Q: Which surface of the target does the binder cover?

A: A mostly helical, largely nonpolar patch, edged with charged residues, on an Fe/B12 periplasmic-binding domain-containing protein from Chroogloeocystis siderophila. All structures and binding changes here are computed predictions, not observations.

Q: The target sequence is: MGKTCVPLNPQRVVTIDPFSLENVLAFGIQPVGVAASSDWLEDRDYLRDSLLNIETVGDFTQPSLEKILTLKPDLILGLTEDKKIYSQLMQIAPTILFDFASSGQWKDILMHNAETLGMTDVANQLMMAYSEALLKVE

The starting design, a 69-residue minibinder with two helices, is: MKLNKKDKKDEAEFIEEIRSALQELALEAKAAGDSREEIEEKVTELLMARLARFMNGLHRKVKKREANQ

Computed backbone of the complex, before any changes:
């Protein structure tokens, strides 16, 4: 375990996958950098206002370590698909890679990002609301 | 993010409002003949859209308070 190096109130977050991006935005965090193609971003009109002052740092398949370093993040969020560069990312900032390969489930990514951002209570209640709605329709 | 007592009350109201909205959407989609998968997609989209809007508004409010200190 060792002591967590992740800040409890991150100020300069970089996301390098689409699920982490959507989740930090849903929790009201404005990332300073995102690995995303312009096509992907344009397809998501609901993100437009949240992305006005965000720099791109490569795309989801090839994040740019140089651009990420320049932004001086205090937290990097991604998926285990980026594991080949994990040690390099950790040299820049605390890095959490979520294991998307198990299911691709948005729920697990949401809960992981909520735990990182200190918003677990909200996320738990929303997951309960989701489950209750689906129980109503079996 | 620094939440005051009013922010926590707004958060609780948002959660209750979205709980009702998700149930209504799920029931409407079921009555319309949507498959389980289609219902899950619709419920997930509504959840994420409403959460993003709420949290973005909350974030702007907190930043405005901190700027006034």
């Amino acid at each position: 375990m060792g002591k967590t190096c992740v800040p409890l109130n991150p100020q300069r977050v970089v996301t390098i996958d689409p699920f982490s991006l959507e989740n930090v935005l849903a929790f009201g965090i404005q990332p300073v950098g995102v690995a995303a193609s312009s096509d992907w971003l344009e397809d998501r009109d609901y993100l437009r206002d949240s992305l006005l002052n965000i720099e791109t740092v490569g795309d989801f398949t090839q994040p740019s370590l140089e651009k990420i370093l320049t932004l001086k993040p205090d937290l990097i969020l991604g998926l285990t698909e980026d594991k080949k560069i994990y040690s390099q990312l950790m040299q820049i900032a605390p890095t959490i890679l979520f294991d998307f390969a198990s299911s691709g489930q948005w729920k697990d990514i949401l809960m992981h990002n909520a735990e990182t951002l200190g918003m677990t209570d909200v996320a738990n209640q929303l997951m309960m609301a989701y489950s209750e709605a689906l129980l109503k329709v079996e | 993010m620094k939440l005051n007592k009013k922010d926590k009350k707004d958060e609780a109201e948002f959660i209750e409002e979205i709980r009702s909205a998700l149930q209504e959407l799920a029931l409407e989609a079921k009555a319309a003949g949507d498959s389980r998968e289609e219902i899950e997609e619709k419920v997930t989209e509504l959840l994420m859209a409403r959460l993003a809007r709420f949290m973005n508004g909350l974030h702007r409010k907190v930043k405005k308070r901190e700027a006034n200190q």

In the first round, is L22M with V43I harmful or helpful to the complex?

A: Neither; it is predicted to be roughly neutral. On the binder's first helix, M22 keeps the contact with target A129 and adds Y130. On the second, I43 keeps target Y130 and adds L134. However, binder R36 loses its hydrogen bond to the target backbone, so gains and losses may cancel. The start remains the working design.

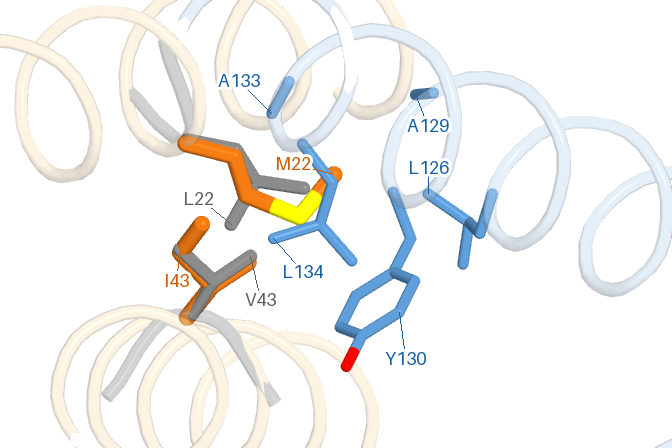
L22M and V43I near target A129, Y130 and L134, with old side chains gray, new ones orange and target residues blue. The close-ups each come from a single predicted structure, whose polar contacts are dashed; the description keeps to bonds found in a majority of the models.

Q: How would you characterise the impact of I15T with L22W on the bound state?

A: It is greatly destabilised in the prediction, and the pair is dropped. Binder I15 and L22 normally rest against target Q125 and A129, but the variant cannot be placed reliably. Tryptophan may be too bulky where methionine fits, though the smaller, polar threonine could also be responsible.

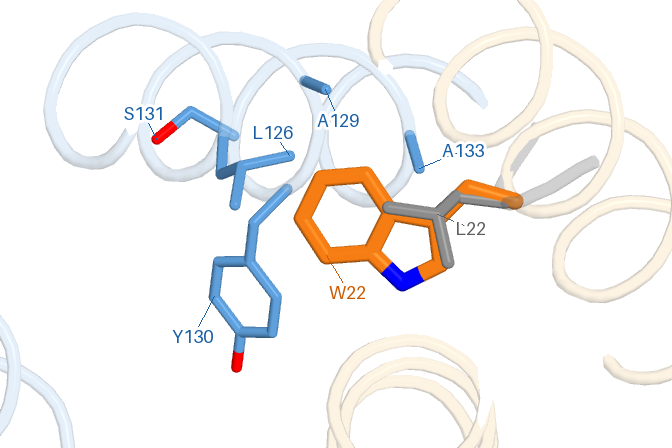
L22W laid onto the earlier pose, near target L126, A129, Y130 and A133.

Q: Explain what N56H does to binding.

A: It leaves predicted binding about unchanged and is not kept. Binder N56 grazes target Q30 and S50, and histidine only grazes S50, so little seems to be at stake.

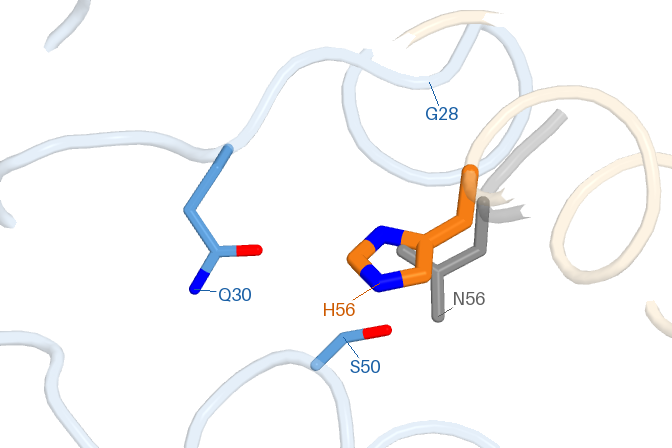
N56H beside target G28, Q30 and S50.

Q: Could A26V give the binder a tighter hold?

A: No, a far looser hold is predicted, so alanine stays. Binder A26 sits against target A133 and V137, and with valine no dependable arrangement emerges. The helices probably approach too closely here to admit a branched side chain.

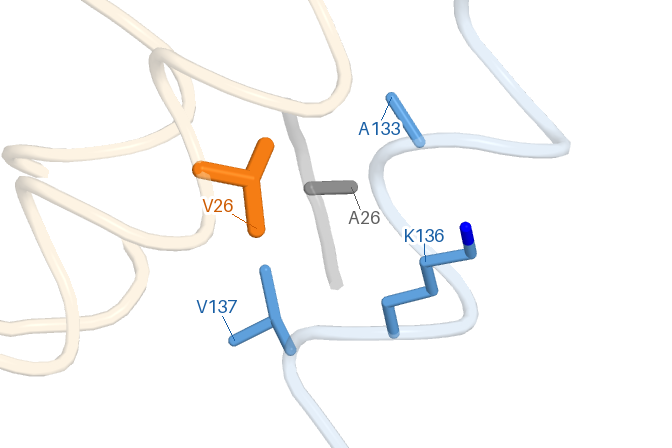
A26V facing target A133, K136 and V137.

Q: Does the K30L variant bind more tightly than the working design?

A: No, modelled binding is essentially unchanged, and lysine stays. Binder K30 lies against target V137 and hydrogen-bonds to its backbone. Leucine keeps only the nonpolar contact, while binder L27 loses touch with target V137 and binder R36 loses its backbone bond. Neither hydrogen bond appears essential.

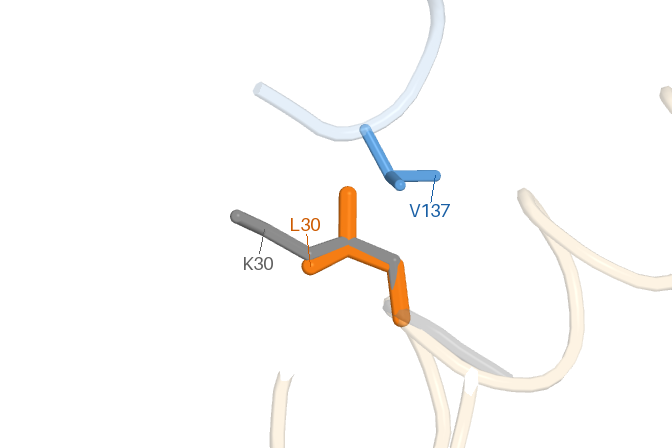
K30L beside target V137.

Q: Tell me plainly whether K30V with R60Y helps or harms binding.

A: It harms predicted binding severely and is discarded. Binder K30 normally holds target V137, and binder R60 just brushes target D49, but the variant has no trustworthy placement. Since leucine is tolerated at 30, losing lysine alone is an unlikely cause. Valine's poorer fit to helices or the new tyrosine could be.

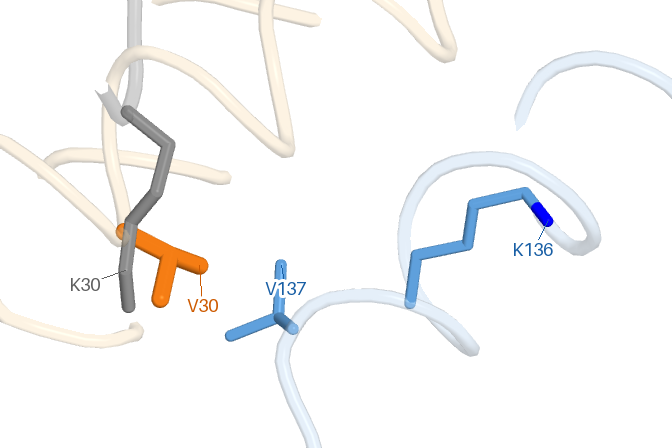
K30V near target K136 and V137.

Q: Is L47M with L51A harmful or helpful to the complex?

A: Helpful, by a large predicted margin, and this becomes the working design. Both sit midway along the second helix. M47 retains target W106 and L126 but leaves Y130, while A51 touches target A26 and L126 just as leucine does. Binder V43, E45 and M48 gain contacts with target L134, Y46 and A26 respectively, and contacts with target V122 and M119 disappear. A smaller side chain near a flexible one may let the helix settle better, but neither replacement can be credited alone.

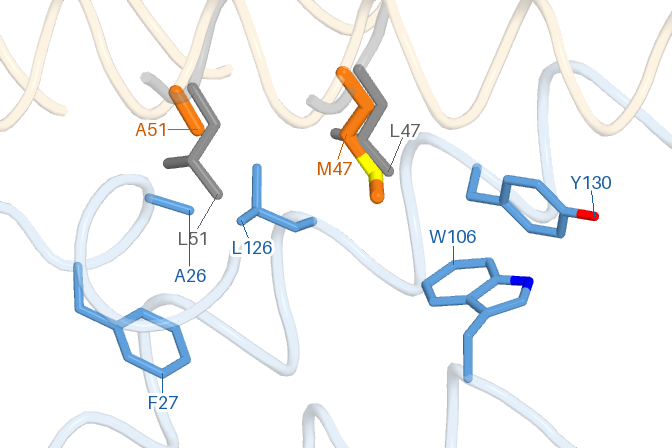
L47M and L51A among target A26, F27, W106, L126 and Y130.

Q: What is the impact of A52I on the bound state?

A: The model has it stabilised, so I52 joins the working design. Binder A52 touches only target L25, whereas isoleucine reaches E22, L25, A26 and Y46, plausibly filling a hollow that alanine leaves open. Binder R53 also gains a salt bridge to target D45 and a contact with Y46, although binder E45, M48 and N56 each give up an interaction.

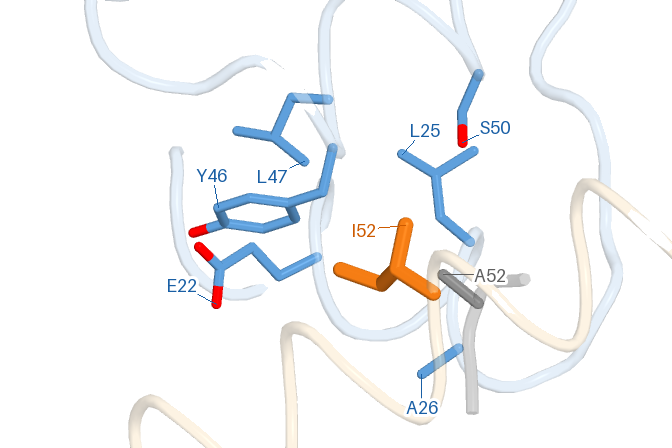
A52I among target E22, L25, A26 and Y46.

Q: What do A49S and H59R together do to binding?

A: They leave computed binding much the same, and neither is kept. Binder position 49 rests on target Y46 as either alanine or serine. R59 adds a hydrogen bond to histidine's contact with target Q30, but binder A51 loses target A26, perhaps offsetting it.

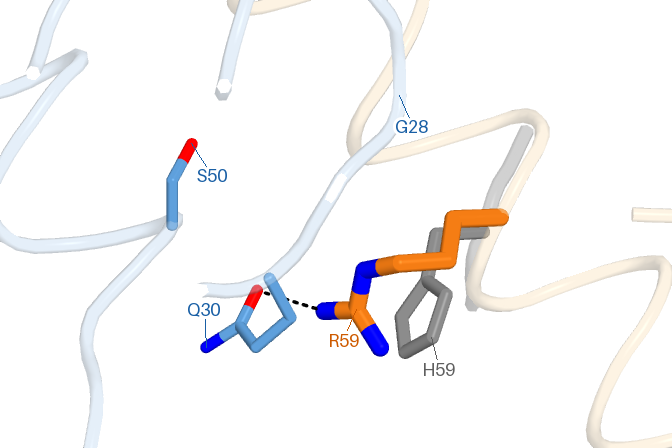
H59R near target G28, Q30 and S50.

Q: Could G57P tighten the binder's hold?

A: No, the expected hold is looser, so glycine stays. Neither residue touches the target steadily, and a new contact between binder H59 and target G28 does not explain the decline. Proline lacks a backbone amide hydrogen and probably disturbs the second helix.

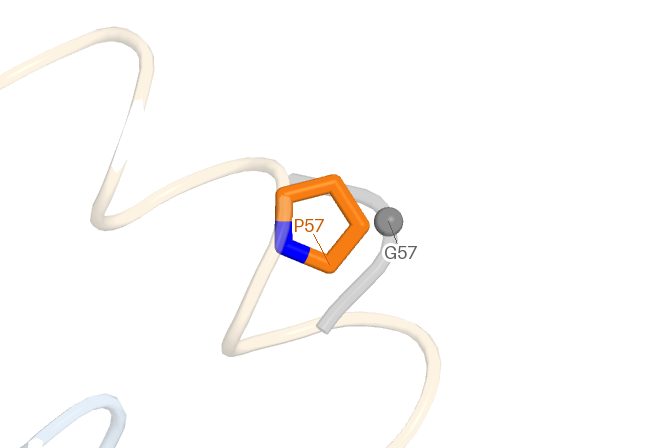
G57P on the binder, with no target residue close enough to draw.

Q: Does the variant with Q23A and N56H bind more tightly than the working design?

A: No, predicted binding is essentially unchanged, and the pair is set aside. Binder A23 keeps glutamine's contact with target K136 but loses A133, while binder H56 keeps target S50 and adds D49. Both positions seem tolerant, unless the effects cancel.

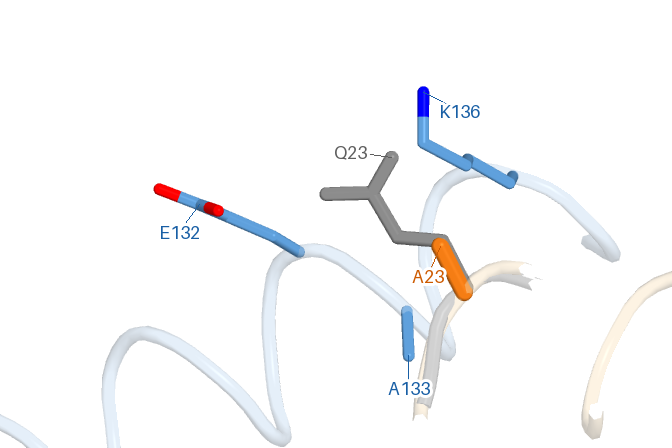
Q23A beside target E132, A133 and K136.

Q: Plainly, does R36E with T44A help or harm?

A: Neither, really, in the prediction, so the working design stands. Binder R36 lies against target L134, bonds to its backbone and forms a salt bridge with E138; glutamate makes no lasting contact. Binder A44 keeps threonine's contact with target W106 and adds Y130. Either the arginine contributes little or the alanine compensates.

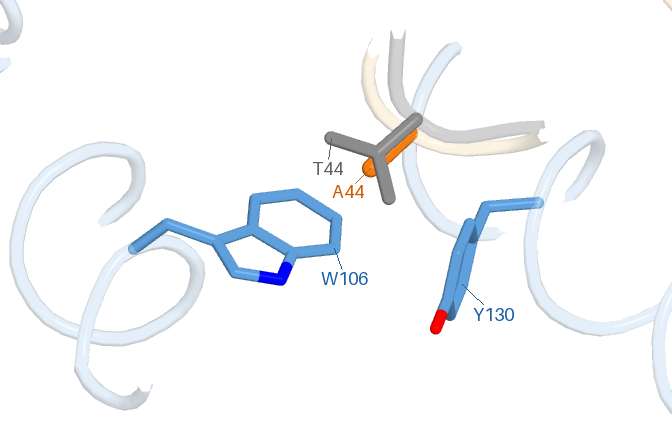
T44A beside target W106 and Y130.

Q: Is I15L with T44Y harmful or helpful?

A: It is computed to be roughly neutral and is not adopted. Binder position 15 still meets target Q125, and position 44 still meets target W106. The large ring finds no new partner, and position 44 appears to accept very different sizes.

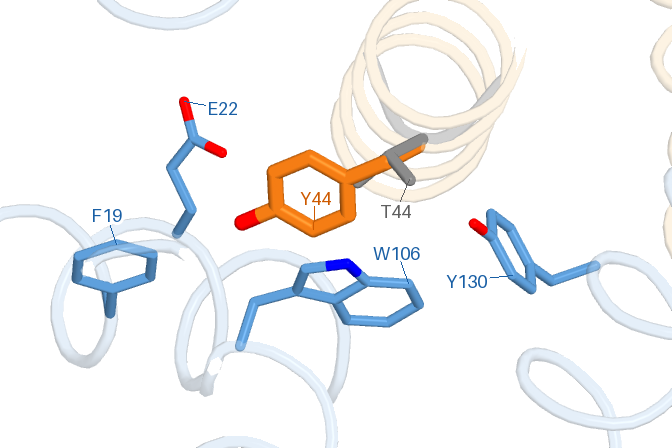
T44Y near target F19, E22, W106 and Y130.

Q: How do R53Y and M55E together affect the bound state?

A: It is predicted to be strongly destabilised, and both are rejected. Tyrosine at binder 53 loses the salt bridge to target D45 and the contact with Y46. Binder E55 still meets target A26, F27 and G28, but puts a charge where methionine offers a nonpolar surface. Either change could be costly, and this round cannot separate them.

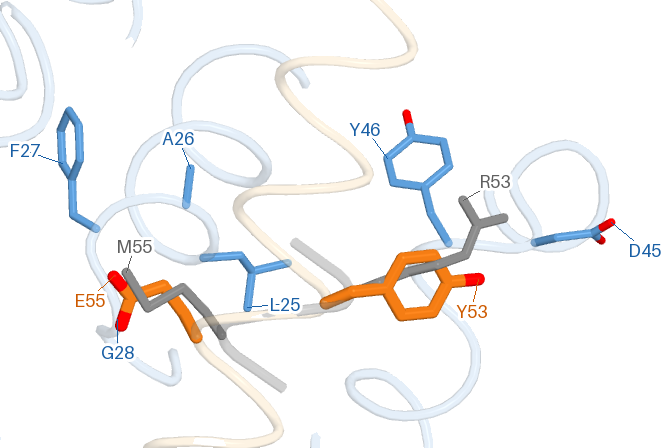
R53Y and M55E near target A26, F27, G28, D45 and Y46.

Q: Explain what I18L with E40I does to binding.

A: Modelled binding stays about the same, so neither is carried forward. Binder L18 firms up a glancing contact with target A129, and binder I40 keeps target L134 while adding Y130. Binder R36 loses its grip on target L134, which may balance the added nonpolar contact.

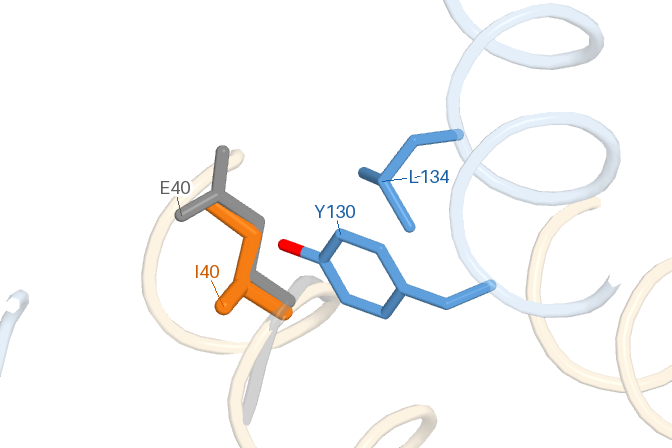
E40I beside target Y130 and L134.

Q: Could H59R alone give a tighter hold?

A: No, the predicted hold stays similar, and histidine remains. Arginine again adds a hydrogen bond to target Q30, and binder A51 again loses target A26. That trade therefore does not depend on A49S.

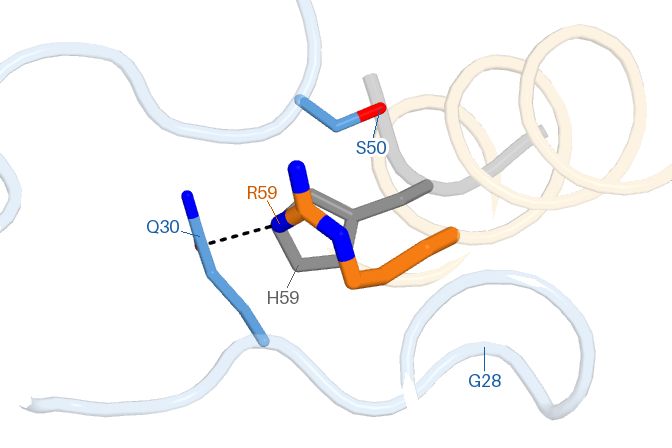
H59R alone, near target G28, Q30 and S50.

Q: Which design comes out best overall?

A: The one carrying L47M, L51A and A52I, which is predicted to bind far better than the start, with a confidently modelled interface. Its sequence is: MKLNKKDKKDEAEFIEEIRSALQELALEAKAAGDSREEIEEKVTELMMARAIRFMNGLHRKVKKREANQ

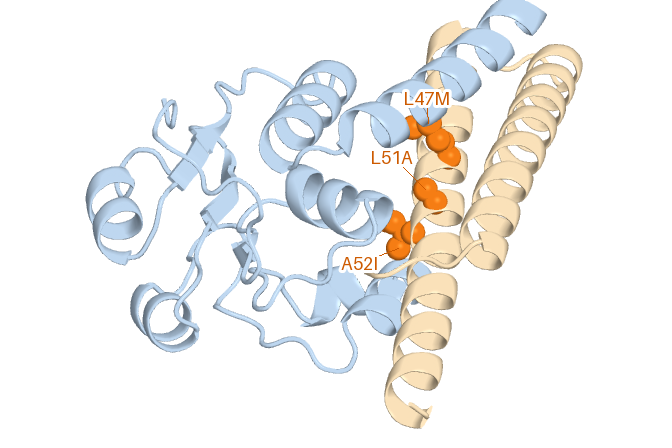
The whole final complex, with the target pale blue, the binder pale orange and binder M47, A51 and I52 as orange spheres.

Q: What does this target want from a binder?

A: The predictions favor well-fitted nonpolar side chains along the second helix. Flexible M47 and small A51 together cover target W106, L126 and A26, and the larger I52 reaches target L25 and Y46. They also favor keeping binder R53, a positive charge opposite target D45, together with nonpolar binder M55 against target F27. On the first helix, they favor a small residue at 26, facing target A133 and V137, and probably moderate nonpolar ones at 15 and 22.

They argue against valine at binder 26, proline at 57, and the pairs I15T with L22W, K30V with R60Y, and R53Y with M55E. Extra contacts or hydrogen bonds around the edge bring no clear predicted gain; the gains come from matching side-chain size and shape in the middle of the second helix.